# Reshaping a nanobody's interface with a DUF669 domain-containing protein

The target, a DUF669 domain-containing protein: MTFLKLDHDNIFEGGLADGTYEVVVYLTKQDAAKSGTEFINLDLIVRNDVEQKGKNMHVFHKIWASKETGQFNAQAINTIGKALQLQNGKEYSSLEELMQDMTFKTCRVTVKNEESEYNGNTYQNLNVKKWDVSNLTGPLGHEFKKKDDSFATDGKPLDISDDDLPF

The starting nanobody (VHH): QVQLVESGGGMVQPGGSLRLSCAASGFDFGLYRMSWVRRAPGKGPEWVSSIGALGLTKLYADSVKGRFTISRDNAKNTLYLQMNSLKPEDTALYYCAKGLRPKKLSGGDWGQGTQVTVSS

Co-folded model of the target and the binder:
């Protein structure tokens, strides 16, 4: 009986596969792309206290201001807030307060690896396609490895659309 | 109902300074880009400056760049314009506006304006 046949072609290559994952919000940040378009960046970690693949891997999600109106989409923010089970009807005095309330909350996300093209180059992006309430109850048991600036490895996002802020 | 109330205008000599304020209510102020627009006597509206909802991106018309500074306090729902080194050509009615961009000044919510007069 073979316990394992070593297969150099079946190795971990560092990407999170398409699928649905239980995640925790680790960090949040307000930022702007080189174009000046503002966004909120969420660092989601695949929980290590749940039997699932990709434990401790990061999923970054950006909520963009509209280029046309400069407005953040309240519906997009509410969708995430509901998935994180933030209190319905709670009033926040700032986006910073809301983002602090999101930190260490849990939810379930469905992600997909998608291609995009920019200046003739093809890029692979891991995109959140769906936000759901976590299937789990009870206290968070996720063990955080080290608190550092994970956004430093995310890089500045490409704002591919024409950011024709009018000068 | 959206309300935008500008204040801080007045008369000042050339080279002087003024700070304009805009108190906002009736909408989620911290989610919107905000702008200053001015209307000089006998002229159409001229975009002056905009600030992104997060306060990270600030844009200025060339005519005011280096002299004016836009800022916001999202906890107080207040927009500001610090105007330094004022010139007679800065004389105008200054409006606070929700969500505008320089190439499209139509629509949207505007305040009543505050008068700035720069003269000897």
């Amino acid at each position: 009986m073979t316990f394992l046949k070593l297969d150099h072609d079946n190795i971990f290559e560092g990407g999170l596969a398409d699928g649905t994952y239980e995640v925790v919000v680790y960090l949040t940040k307000q930022d702007a792309a080189k174009s000046g378009t503002e966004f909120i960046n969420l660092d989601l970690i695949v929980r290590n206290d749940v039997e699932q693949k990709g434990k401790n891997m990061h999923v970054f999600h950006k909520i963009w201001a509209s280029k046309e109106t400069g407005q953040f989409n309240a519906q997009a923010i509410n969708t995430i807030g509901k998935a994180l089970q933030l209190q319905n009807g709670k009033e926040y005095s700032s986006l910073e307060e809301l983002m602090q309330d999101m930190t260490f909350k849990t939810c379930r996300v469905t992600v997909k690896n998608e291609e995009s093209e920019y200046n003739g180059n093809t890029y692979q992006n891991l995109n959140v396609k769906k936000w759901d309430v976590s299937n789990l109850t009870g206290p968070l048991g996720h063990e955080f490895k080290k608190k550092d600036d994970s956004f430093a490895t995310d890089g500045k996002p490409l704002d591919i659309s024409d950011d024709d802020l009018p000068f | 109902q959206v309300q935008l109330v500008e204040s801080g205008g007045g008369m000042v000599q050339p080279g002087g300074s003024l700070r304009l304020s805009c108190a906002a209510s009736g909408f989620d102020f911290g989610l919107y880009r905000m702008s200053w627009v001015r209307r000089a006597p006998g002229k159409g509206p001229e975009w002056v400056s905009s600030i992104g909802a997060l306060g990270l991106t600030k844009l200025y018309a060339d005519s005011v760049k280096g002299r004016f500074t836009i800022s916001r306090d999202n906890a107080k729902n207040t927009l500001y314009l610090q105007m330094n080194s004022l010139k007679p050509e800065d004389t105008a009615l200054y409006y606070c506006a929700k969500g505008l961009r320089p190439k499209k000044l139509s629509g949207g919510d505007w305040g009543q304006g505050t008068q700035v007069t720069v003269s000897s």

All structures and binding changes described here came from computational prediction, not from measurement. Residues are numbered sequentially along each chain, without an antibody numbering scheme.

The site had two main parts. On the target's strands, Glu38 accepted hydrogen bonds from the backbone of the binder's CDR2 loop, which also lay against Gln30 and Asp31. Nearby, the target loop from Ser66 to Phe72 met CDR1 and part of CDR3.

## The Glu38 strand and the neighbouring loop

The first design, L56S/T57R in CDR2, scored far below the starting nanobody. Leu56 had covered the target's Gln30, Asp31 and Glu38, while Thr57 hydrogen-bonded to the backbone of target Gly36. The variant could not be placed reliably, perhaps because serine offered too little surface or arginine was too long for threonine's niche.

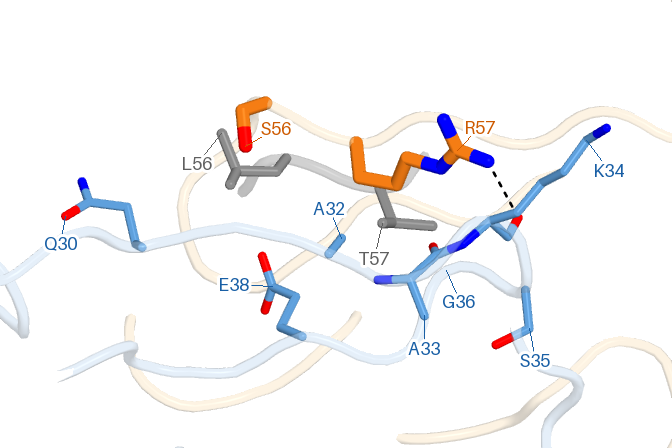
L56S/T57R near target Gln30, Ala32, Gly36 and Glu38, with old side chains in gray, new ones in orange and target residues in blue. Here and below, any dashes link polar atoms that lie close in one sampled model; some don't hold up in repeat predictions, and the text doesn't count them.

D28T/G99D was expected to enhance affinity, and it became the best design so far. Position 28 in CDR1 made no lasting contact with either side chain. In CDR3, Gly99 had grazed the target's Thr69, and Asp99 grazed Gln71 as well. Contacts this light did not explain the gain.

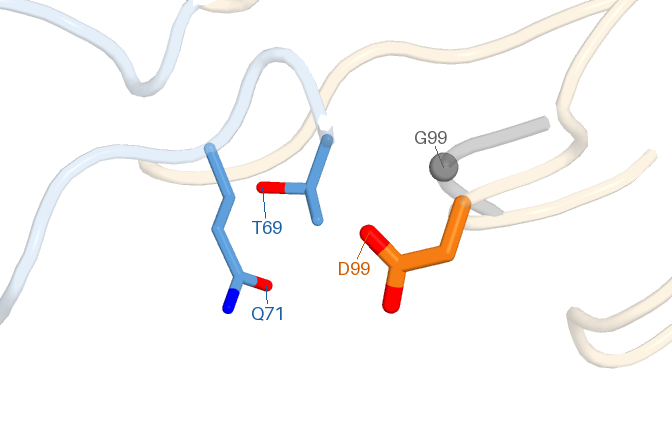
G99D beside target Thr69 and Gln71.

On that background, L31Y/G55H was strongly disfavored by the calculation. The binder's Leu31 had rested on target Phe72, their backbones joined by a hydrogen bond, and Gly55 had sat at the edge of target Glu38. No dependable complex emerged, and either new ring may have crowded its loop.

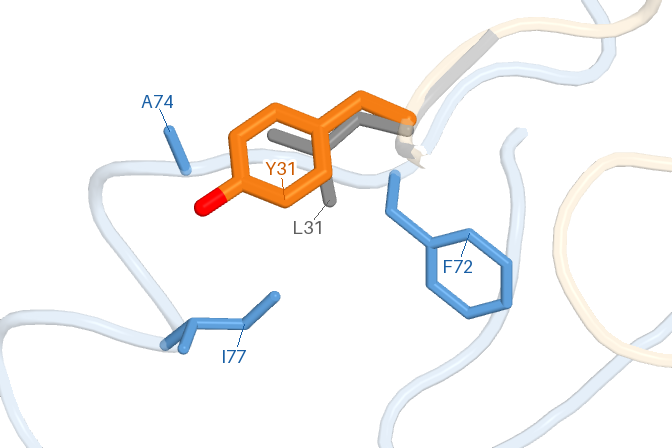
L31Y laid onto the earlier pose, with target Phe72, Ala74 and Ile77.

R33Y/A53N/G55H/P102I was predicted to diminish binding sharply. Arg33 had hydrogen-bonded to the backbone of target Thr69, and Ala53 had bridged target Glu38 and Phe72, whereas Gly55 and Pro102 made little or no contact. Tyrosine would struggle to mimic arginine's hydrogen bonding, but with four mutations and no trustworthy structure, the cause stayed open.

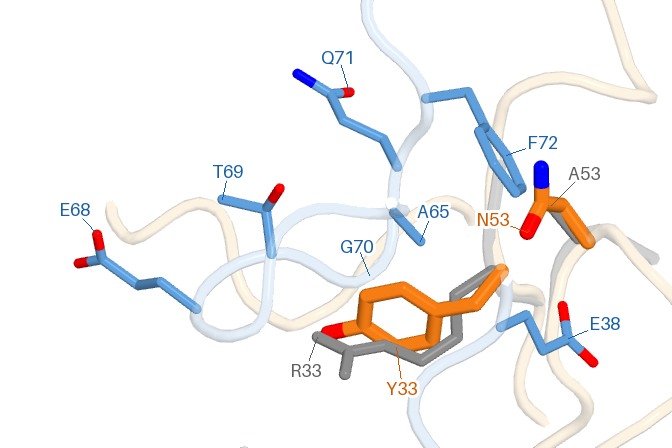
R33Y/A53N superimposed on the earlier pose, near target Glu38, Thr69, Gly70 and Phe72.

## CDR2 between Gln30 and Phe72

A53S/L54F scored far below the best design so far. Both original residues had offered their backbones to target Glu38 and nonpolar side chains to Phe72, with Leu54 also reaching Gln30. With a hydroxyl and a ring added here, the binder's position became uncertain.

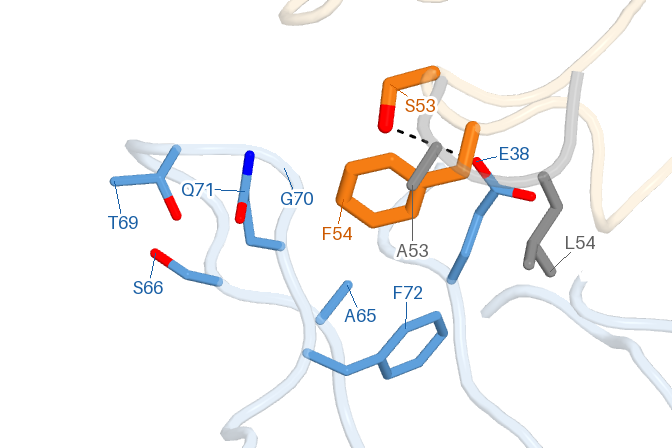
A53S/L54F with target Glu38, Gln71 and Phe72.

The calculation heavily disfavored L31F/Y32F/L54F/R101P. It replaced both leucines on target Phe72, removed the hydroxyl from the tyrosine lying against target Gln71, and gave up Arg101's salt bridge to target Glu68. No convincing binding mode remained, and the effects could not be separated.

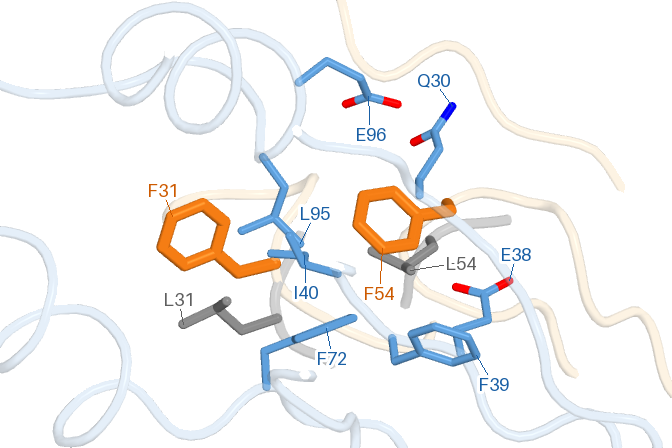
L31F/L54F among target Gln30, Glu38, Phe72 and Leu95.

L56I left predicted affinity essentially unchanged and was not kept at this point. Isoleucine preserved leucine's contacts with target Gln30, Asp31 and Glu38, including the backbone hydrogen bond, and also touched Ala32. The two similarly sized aliphatic side chains seemed to cover this surface equally well.

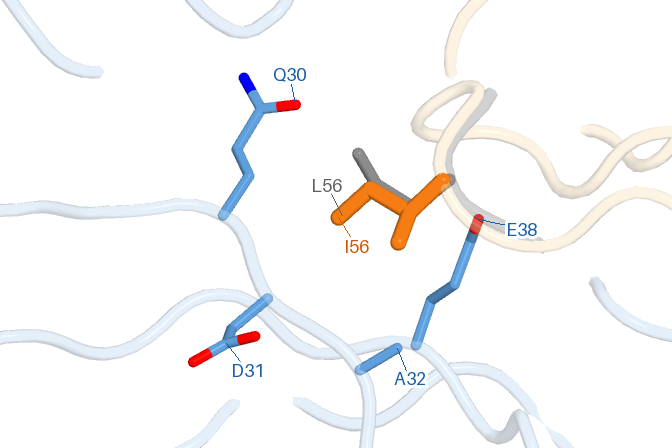
L56I against target Gln30, Asp31, Ala32 and Glu38.

L54F alone was expected to reduce affinity greatly. Leucine had fitted among target Gln30, Glu38 and Phe72, whereas the phenylalanine variant found no reliable placement. A wider, rigid ring probably disturbed how CDR2 sat around Glu38. This mutation could have been enough to account for the earlier losses that included it.

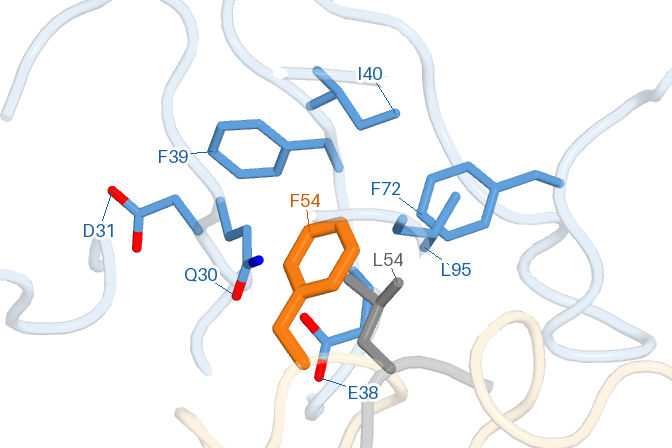
L54F near target Gln30, Glu38, Ile40 and Phe72.

For G52K/L54F/T57G/D99L, predicted binding fell steeply. Besides carrying Phe54, it put a long side chain beside target Glu38, removed the threonine that bonded to Gly36, and made the residue near Thr69 and Gln71 nonpolar. Lysine might seem a natural partner for glutamate, but no credible complex was obtained.

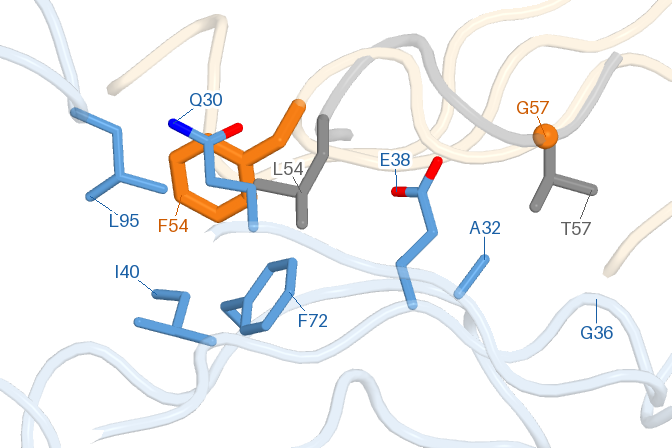
L54F/T57G laid onto the earlier pose, with target Gln30, Gly36, Glu38 and Phe72.

## The loop from Glu68 to Phe72

Y32N/L56I/R101P/S106E was favored by the calculation, and all four mutations joined D28T/G99D in the best design so far. Asn32 only brushed target Gly70 and Gln71, where tyrosine had lain against Gln71. Pro101 lost the salt bridge to target Glu68, and position 106 still had no stable contact. Meanwhile, Ile56 added target Ala32 and the unchanged Leu31 reached target Ile77. CDR1 may have settled more snugly, though no single mutation could be credited.

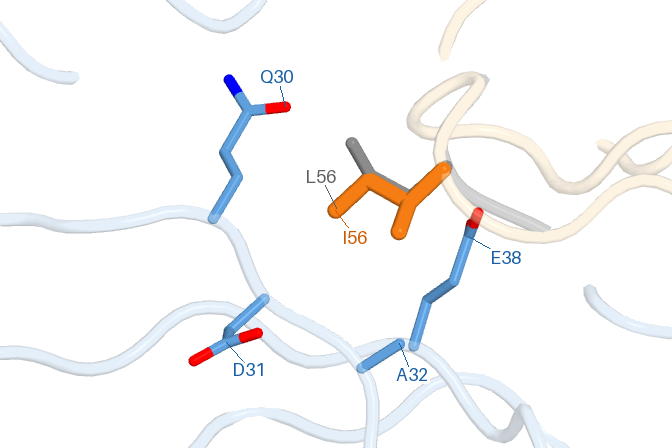
L56I beside target Gln30, Asp31, Ala32 and Glu38.

N32L/D99N scored far below that design. Leu32 pressed more closely on target Gln71 than asparagine had, and Asn99 kept aspartate's faint contacts with Thr69 and Gln71. The binder's Arg33 gained target Thr69, but its Leu31 lost Ile77. A shift in CDR1 or the missing negative charge might have been responsible.

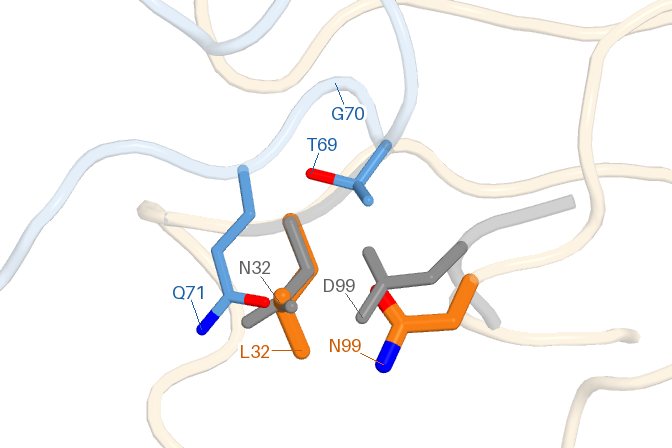
N32L/D99N next to target Thr69, Gly70 and Gln71.

A large drop in affinity was predicted for L31F/L54F/D99G/P101E. Phe31 kept its backbone bond to target Phe72 but traded packing on Phe72 and Ala74 for Ser94 and Leu95. Phe54 spread onto target Ile40, Leu95, Glu96 and Met99, while Ile56 stopped packing against Glu38. Binder positions 99 and 101 stayed peripheral. The rings may have gained their new neighbours at the cost of the original fit.

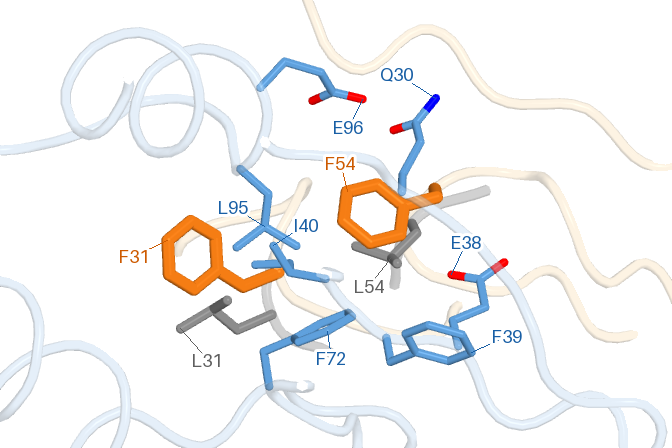
L31F/L54F with target Glu38, Ile40, Phe72, Leu95 and Glu96.

N32Q/G52Y/L54H/T57R was strongly disfavored. It lengthened the residue near target Gln71 and altered three CDR2 residues around Glu38, leaving no well-defined complex. Bulk at Gly52 and the loss of Leu54's packing or Thr57's hydrogen bond were all plausible causes.

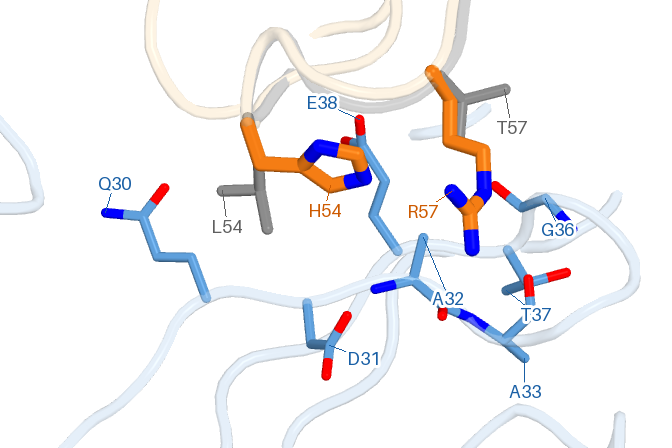
L54H/T57R overlaid on the earlier pose, near target Gln30, Gly36 and Glu38.

With L31V/R33N/G52L/P101F, binding was expected to weaken greatly. Leu31 had spanned target Phe72, Ala74 and Ile77, and Arg33 had bonded to the backbone of target Lys67 and Glu68. Shorter side chains may have fallen short of these partners, while the lightly engaged positions 52 and 101 gained bulk. The modelled complex was too uncertain to tell.

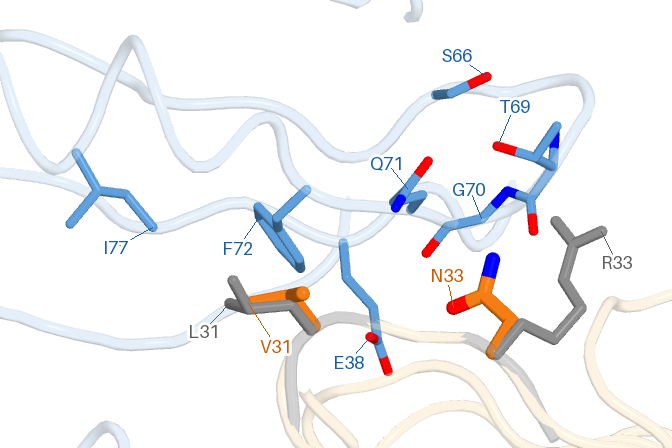
L31V/R33N laid onto the earlier pose, with target Thr69, Gly70, Phe72 and Ile77.

## The CDR3 edge and the CDR2 turn

L105T was predicted to boost binding and was carried into the best design so far. Neither leucine nor threonine at this CDR3 position touched the target consistently. However, the binder's Arg33 gained packing against target Thr69 and a backbone-to-backbone hydrogen bond with Gly70, suggesting an indirect effect through loop shape.

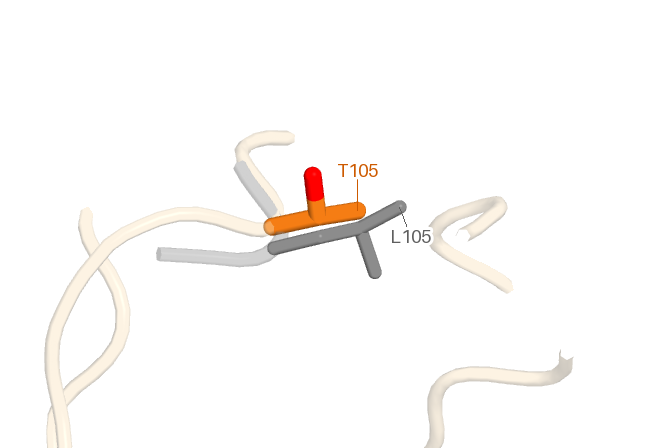
L105T, with no target residue close enough to be drawn.

G52Q/L54D/D99K/L100I scored far below the Thr105 design. Asp99 had rested on target Thr69, Leu100 had skimmed Glu68 and Thr69, and Gly52 had bordered Glu38. Replacing Leu54 with an acid next to target Glu38 probably caused repulsion, although there was no reliable structure to confirm it.

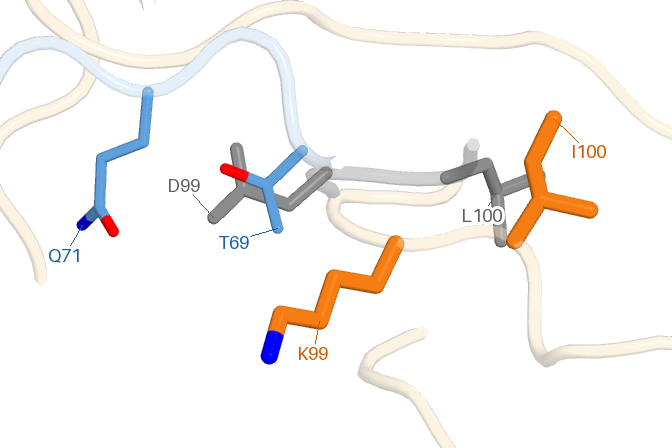
D99K/L100I superimposed on the earlier pose, beside target Thr69 and Gln71.

The calculation strongly disfavored G52F/L54W. Large rings replaced the glycine bordering target Glu38 and the leucine between Gln30 and Phe72, and the binder had no clear seat. Crowding of the CDR2 turn was again a likely reason.

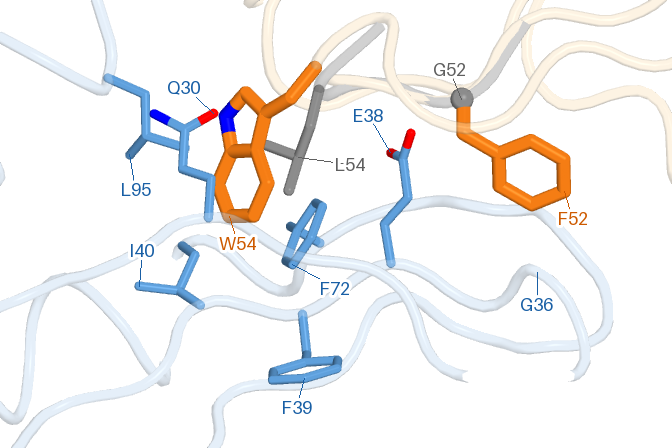
G52F/L54W laid onto the earlier pose, with target Gln30, Gly36, Glu38 and Phe72.

## The whole interface

The best design overall carried D28T/Y32N/L56I/G99D/R101P/L105T/S106E. It scored far above the starting nanobody, and its interface was predicted with confidence.

Its sequence: QVQLVESGGGMVQPGGSLRLSCAASGFTFGLNRMSWVRRAPGKGPEWVSSIGALGITKLYADSVKGRFTISRDNAKNTLYLQMNSLKPEDTALYYCAKDLPPKKTEGGDWGQGTQVTVSS

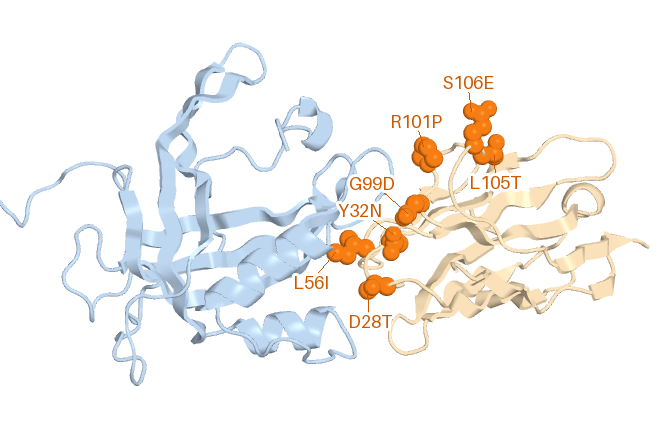
The final complex, with the target in pale blue, the binder in pale orange and side chains that differ from the start as orange spheres.

The predictions favored a compact CDR2 whose backbone, from Ala53 to Thr57, hydrogen-bonded to target Glu38. The preferred loop kept glycine at 52 and 55, alanine at 53, leucine at 54, leucine or isoleucine at 56, and threonine at 57 to reach target Gly36.

In CDR1, the favored design had aliphatic Leu31 on target Phe72, Ala74 and Ile77, polar Asn32 bonded to Gln71, and long Arg33 engaging the backbone of the target loop. CDR3 contributed modest contacts, Asp99 on target Thr69 and Pro101 on Glu68, and threonine was preferred to leucine at 105 despite making no steady contact.

The clearest mutation to avoid was L54F, which was strongly disfavored on its own. Every design that enlarged Gly52 or Gly55, or replaced Leu31, Arg33, Ala53, Leu54, Thr57 or Asp99, also scored far lower, though those other warnings rested on combined mutations. Overall, the predictions favored preserving the close fit around target Glu38 and Phe72 and making adjustments at its edges.